The target is the KEOPS complex Pcc1-like subunit from Natronococcus.

Target sequence: MNRPVTTVAATLTVRVPLHASGSLVDGAASVVDRIDAVDSTDAVTVRSISPGLNDTTVDCRVRITLARDDHDEALARRDLEAGVGVLAVDAVDSVEGDPPVVEAETERVRTG

Starting minibinder sequence: SSEIKEKTILQNIKLLRYVVEEIPDLDEKLLESVKSFKRDVKESDDIDKEVKKDYEKSIEKIIEKIEKKIKNQ

Modelled complex:
């Protein structure tokens, strides 16, 4: 567990079943929103679709706010991959937090 | 059931029309998935034959539009 993340930008492939509204963005967002680790989603961009007889597979980019603050990128990816209707997680990028603070005053870092 | 499947097919046709118009860079991956979709509709045994022909015609028009847009990119 390295660097904690709270907000990530993820590229996901999700299966969206028949949806009464007909909105693809809303359907994909709902699949992601139902993941236990996810608090909220925004900035949903549909990159492509693969139509099926019973559902639509949607390749999308999503900004995700995680429900907990103890995730690192690897855990976030794993929890997203475990979501019902999530077929793949192709990328997870941290957007939370400032750039790492340079430990300029840490004199204890020694090189051998 | 065939009723749910037909609703999904119609929804996907509507979504594909939107995707073709609104997503700027259409690619061969999308084209191949739509061709596969047409094949799946054609091979479906539980949809009325005349209805399948209407769906296939709609999908073929989408395929032609995608092919044209890819050629022009």

Every structure and every effect on binding described here comes from computation, not experiment.

## Candidate 1

The binder takes serine in place of Lys5, threonine in place of Gln11 and tyrosine in place of Phe37. Predicted binding is reduced. Tyr37 keeps the ring's contacts with target Pro51 and Gly52, but the short Ser5 no longer reaches target Leu53, and binder Ile9 also loses it. Poorer cover of this hydrophobic residue may be the cost.

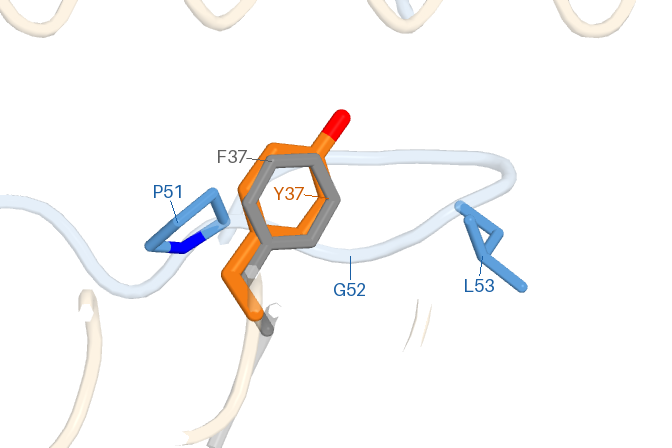
Tyrosine in place of Phe37 beside target Pro51, Gly52 and Leu53, with the old side chain gray, the new one orange and target residues blue. The close-ups each come from a single predicted structure, whose polar contacts are dashed; the text follows the consensus of the predictions, so the two can differ.

## Candidate 2

With arginine in place of Phe37 and phenylalanine in place of Val41, predicted affinity falls sharply. The model finds no reliable placement for the binder. A charged chain may suit target Pro51 and Gly52 poorly, or the new ring may crowd target Leu53, which Val41 only grazes.

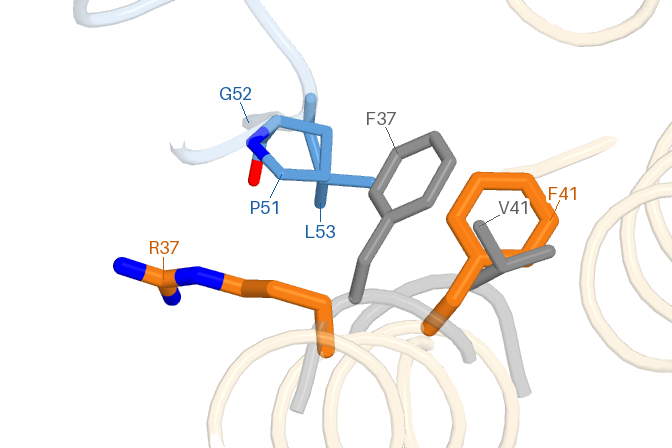
Arginine in place of Phe37 and phenylalanine in place of Val41, laid onto the parent's pose near target Pro51, Gly52 and Leu53.

## Candidate 3

Alanine in place of Leu15 and tyrosine in place of Phe37 leave predicted binding essentially unchanged. Ala15 still touches target Leu24, and Tyr37 rests on target Pro51 and Gly52. Either ring seems acceptable at 37, which points to the other changes in candidate 1. The starting design remains the parent sequence.

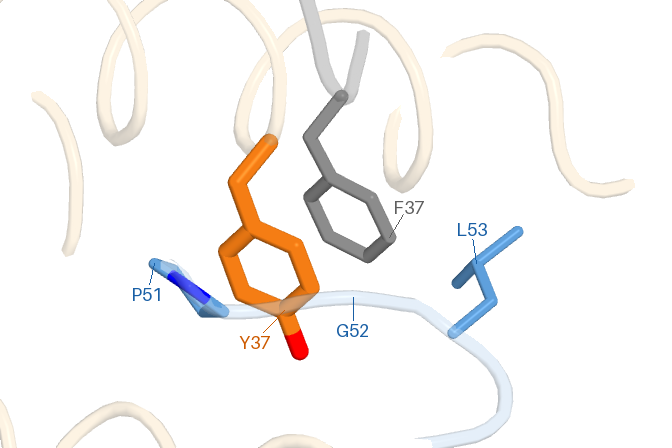
Tyrosine in place of Phe37 near target Pro51, Gly52 and Leu53.

## Candidate 4

This candidate, with arginine in place of Thr8 and methionine in place of Phe37, is a far poorer predicted binder. Its docking is uncertain. In the parent, Thr8 sits against the target loop at Leu53, Asn54 and Asp55, where arginine may not fit. Losing the flat ring at 37 could also matter.

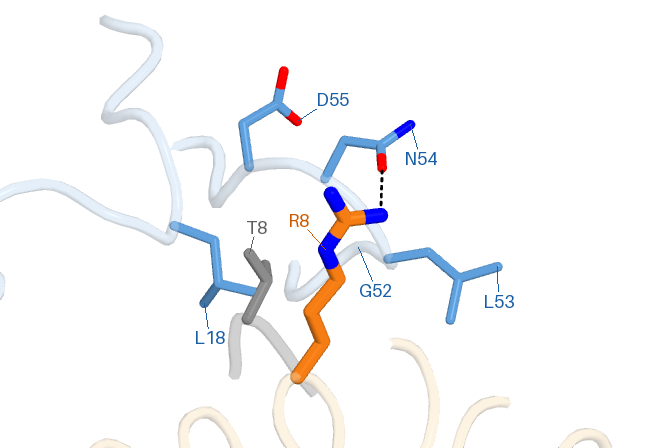
Arginine in place of Thr8 near target Leu18 and the Gly52–Asp55 loop.

## Candidate 5

Here the binder has tyrosine in place of Ile4, isoleucine in place of Lys5 and glutamate in place of Asp46. The modelled interaction gets stronger. Whereas Ile4 only brushes target Leu18, Tyr4 lies against target Asn54 and hydrogen-bonds to its backbone. Ile5 makes slight contact and Glu46 nothing steady, so the tyrosine is the likeliest contributor. This becomes the parent sequence.

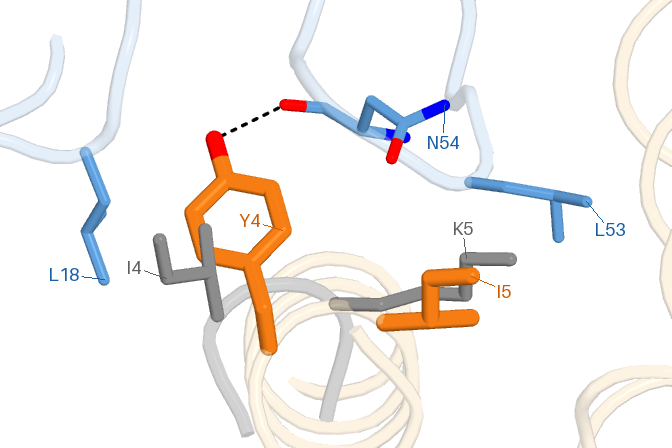
Tyrosine in place of Ile4 and isoleucine in place of Lys5, near target Leu18, Leu53 and Asn54.

## Candidate 6

Given glutamine in place of Asn12 and methionine in place of Leu15, the binder is much less likely to bind, by the model. Gln12 retains asparagine's hydrogen bonds to target Thr56 and the backbone of Gly52 and Asp55, while Met15 adds contact with Thr56. However, binder Tyr4 loses target Asn54, and binder Thr8 loses target Asp55. The longer amide may displace the first helix.

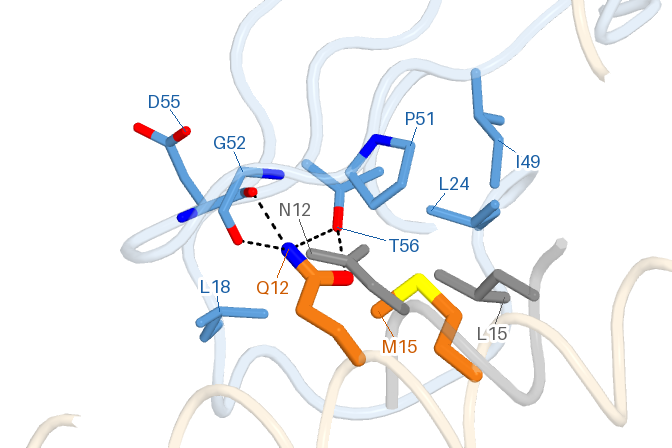
Glutamine in place of Asn12 and methionine in place of Leu15, with target residues including Leu24, Gly52, Asp55 and Thr56.

## Candidate 7

The changes are methionine in place of Leu15, tyrosine in place of Leu16 and isoleucine in place of Ser33. Predicted binding is greatly reduced, and no trustworthy complex emerges. The parent's Leu16 and Ser33 meet the target strand from Ile49 to Pro51, where larger side chains may lack room.

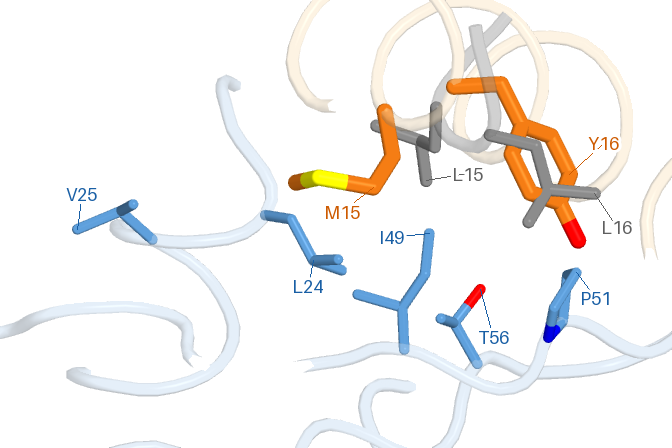
Methionine in place of Leu15 and tyrosine in place of Leu16, near target Leu24, Ile49 and Pro51.

## Candidate 8

Isoleucine in place of Thr8, together with tyrosine in place of Asp40, makes a much poorer predicted binder. The model cannot settle on a binding geometry. Both original residues touch target Leu53, one from each helix, so added bulk at either might obstruct that loop.

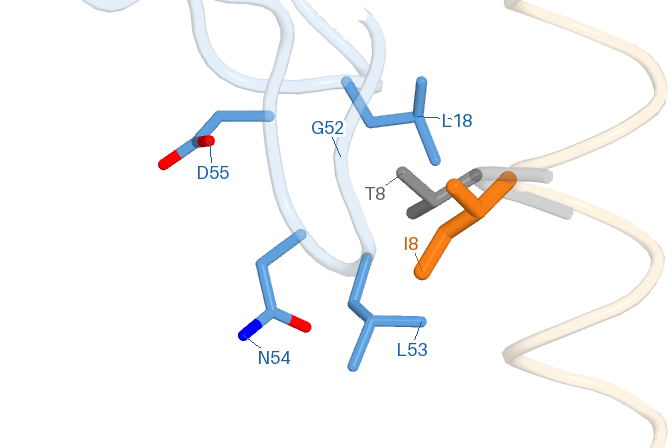
Isoleucine in place of Thr8 beside target Leu18 and the Gly52–Asp55 loop.

## Candidate 9

With phenylalanine in place of Tyr4 and lysine in place of Asp40, predicted affinity falls. Phe4 still contacts target Asn54 but lacks the hydroxyl to bond with its backbone. Lys40 keeps touching target Leu53. The missing hydrogen bond is a plausible cause, though the charge reversal may contribute.

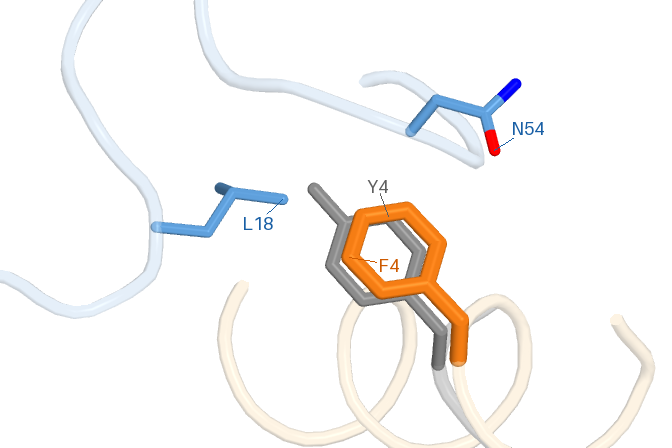
Phenylalanine in place of Tyr4 near target Leu18 and Asn54.

## Candidate 10

The binder receives isoleucine in place of Leu15 and asparagine in place of Ile23. Predicted binding stays about level. Ile15 meets target Leu24 as leucine does, and Asn23 gives up only glancing contacts with target Val46 and Arg47. Binder Leu16 and Val19 lose target Ile49 at no evident cost. Candidate 5 remains the parent sequence.

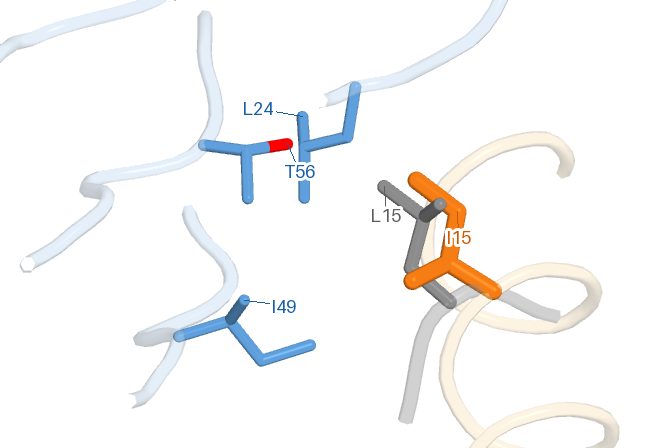
Isoleucine in place of Leu15 near target Leu24, Ile49 and Thr56.

## Candidate 11

Glutamine in place of Ile5 and glutamine in place of Asn12 make the modelled interaction far weaker. Gln5 contacts target Leu53 and Gln12 preserves the hydrogen bonds, yet binder Tyr4 and Thr8 lose target Asn54 and Asp55 respectively. The same pattern in candidate 6 implicates the shared change: one extra methylene at position 12 seems enough to disturb contacts further along the helix.

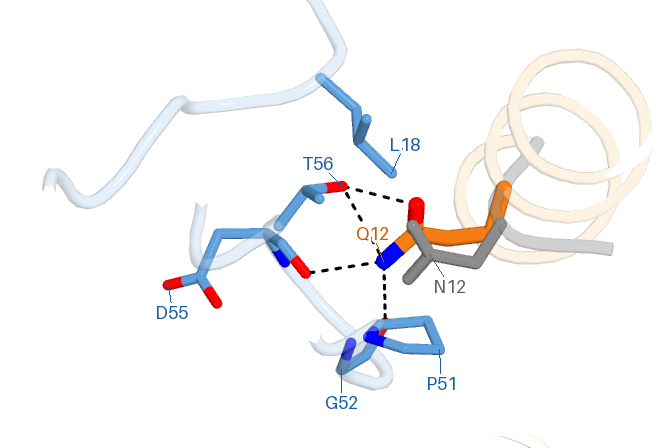
Glutamine in place of Asn12 among target Leu18, Pro51, Gly52, Asp55 and Thr56.

## Candidate 12

This candidate carries phenylalanine in place of Leu15 and tyrosine in place of Val19. Predicted affinity rises. Phe15 extends beyond target Leu24 to Gly22, Ser23 and Thr56. Where valine meets only target Ile49, Tyr19 spans Val46 to Ile49 and hydrogen-bonds to the Arg47 backbone. Both rings probably fill unused space, and both enter the parent sequence.

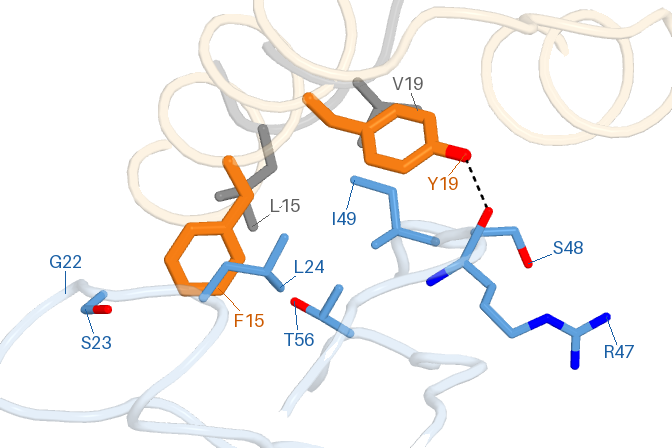
Phenylalanine in place of Leu15 and tyrosine in place of Val19, with target Gly22–Leu24, Arg47–Ile49 and Thr56.

## Candidate 13

With aspartate in place of Tyr19 and glycine in place of Ser44, predicted binding is improved. Asp19 leaves the target strand for Ser23 and Leu24, hydrogen-bonding to the Leu24 backbone. That residue begins a target helix, where exposed backbone NH groups typically welcome a carboxylate. Binder Ile23 and Pro24 now cover target Thr45 to Arg47, perhaps compensating for the lost ring, while Gly44 has no lasting contact. Both changes are kept.

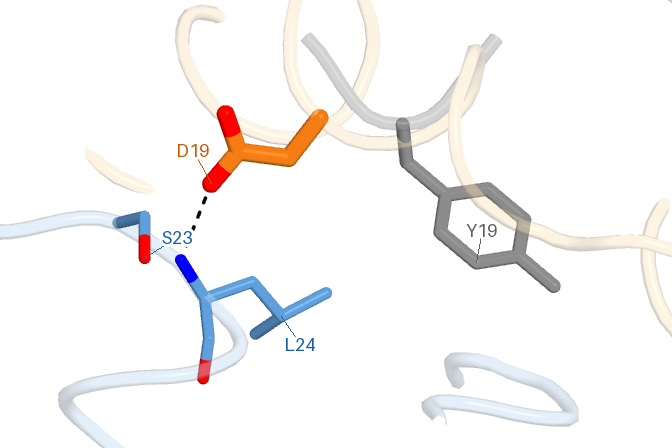
Aspartate in place of Tyr19 beside target Ser23 and Leu24, with the old binder laid onto the new pose.

## Candidate 14

Valine in place of Ile5, alanine in place of Leu16 and histidine in place of Glu22 make binding much less likely, by the model. Positions 5 and 22 surrender only marginal contacts. Ala16, however, loses target Pro51 and scarcely reaches Ile49, suggesting that a hydrophobic gap accounts for much of the decline.

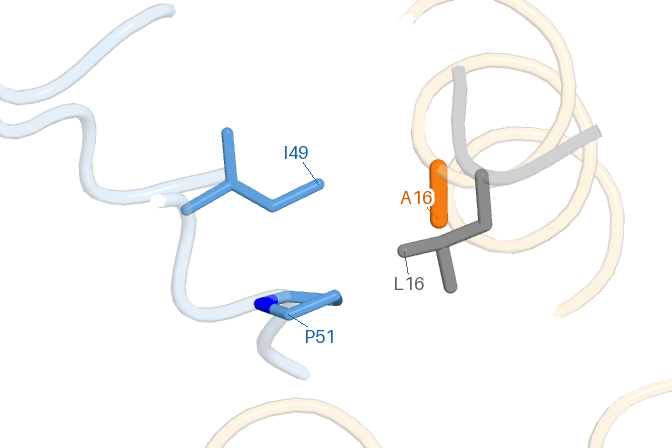
Alanine in place of Leu16 near target Ile49 and Pro51.

## Candidate 15

The binder now has valine in place of Thr8 and alanine in place of Phe15. Predicted affinity falls steeply. Val8 keeps threonine's loop contacts, though without a hydroxyl. Ala15 retains target Leu24 but loses His19, Ser23, Ile49 and Thr56. Alanine is tolerated in candidate 3, but there it replaces a leucine with little contact to lose; here the missing ring probably matters.

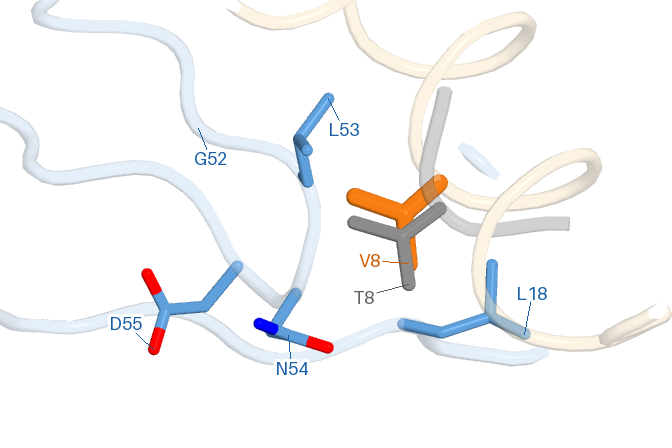
Valine in place of Thr8 beside target Leu18 and the Gly52–Asp55 loop.

## Candidate 16

Tyrosine in place of Phe15 and isoleucine in place of Leu30 give a better predicted binder. Tyr15 keeps target Ser23, Leu24 and Thr56, trading His19 and Ile49 for Val16. Position 30 shifts from target Ile49 to Ser48, and binder Gln11 gains a hydrogen bond to the target Pro17 backbone. These exchanges do not single out a cause. This becomes the parent sequence.

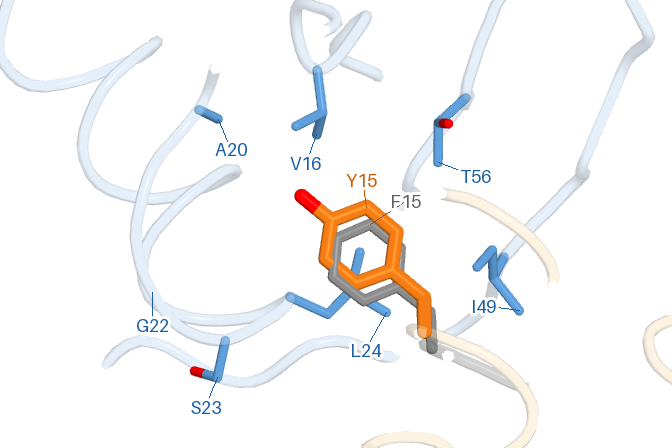
Tyrosine in place of Phe15, with target residues including Val16, Ser23, Leu24 and Thr56.

## Candidate 17

With methionine in place of Ser33 and methionine in place of Phe37, the modelled interaction gets much weaker. The binder's position becomes uncertain. The parent sets a small serine against target Ser50 and a ring against Pro51 and Gly52, a fit that flexible methionines may not reproduce.

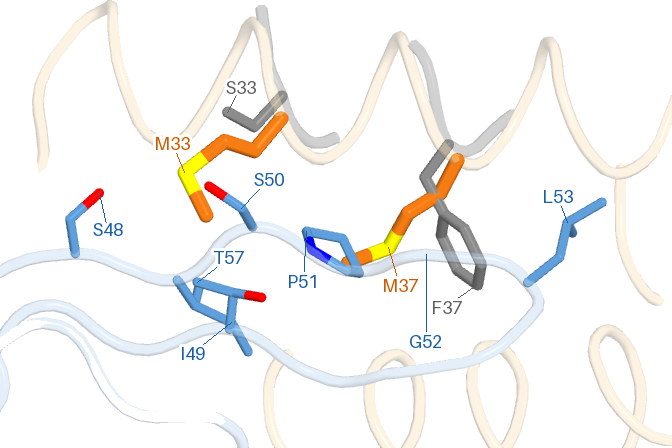
Methionine in place of both Ser33 and Phe37, laid onto the parent's pose along target Ser48–Leu53.

## Candidate 18

This candidate has isoleucine in place of Gln11 and tyrosine in place of Asn12. Predicted binding is sharply reduced, with no dependable docked structure. Isoleucine's side chain cannot hydrogen-bond to target Pro17, and tyrosine is probably too large for asparagine's niche among target Gly52, Asp55 and Thr56.

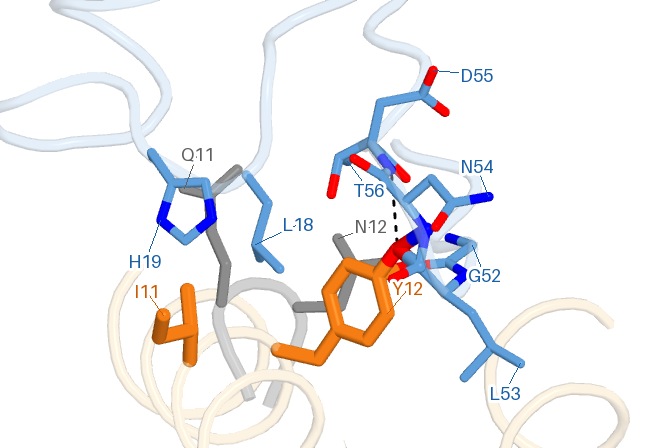
Isoleucine in place of Gln11 and tyrosine in place of Asn12, near target Leu18, His19 and Gly52–Thr56.

## What the predictions favor

Candidate 16 is the best design, a far better predicted binder than the start, with a confidently modelled interface. It accumulates Tyr4, Ile5, Tyr15, Asp19, Ile30, Gly44 and Glu46.

Final sequence: SSEYIEKTILQNIKYLRYDVEEIPDLDEKILESVKSFKRDVKEGDEIDKEVKKDYEKSIEKIIEKIEKKIKNQ

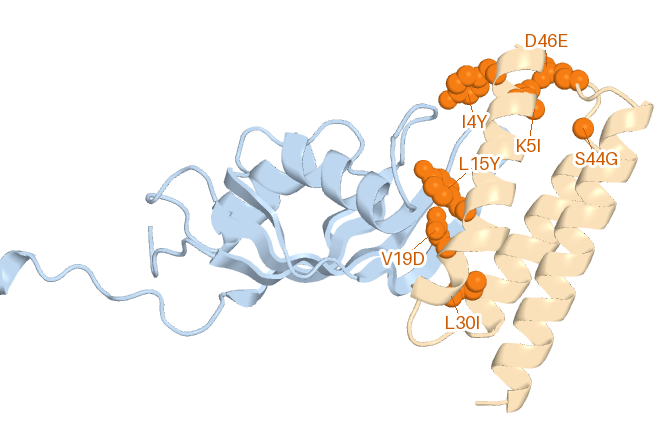
The final complex, with the target pale blue, the binder pale orange and side chains that differ from the start as orange spheres.

The predictions favor a first helix that pairs backbone hydrogen bonds with close packing. Binder position 12 suits asparagine, bonded to target Gly52, Asp55 and Thr56, with a compact threonine at 8 against the same loop. Tyrosine at 4 reaches target Asn54 and, in the final complex, Arg15. An aromatic ring at 15 covers target Ser23, Leu24 and Thr56, and aspartate at 19 meets the Leu24 backbone. Leucine at 16 fits against target Ile49 and Pro51. The second helix appears to need a small residue at 33 and a ring at 37, over target Ser50 to Gly52.

Since changes come in combinations, the cautions are inferences. The predictions disfavor longer side chains at binder positions 8, 12 and 33, much larger or smaller ones at 16, and removing the ring from 15 or 37.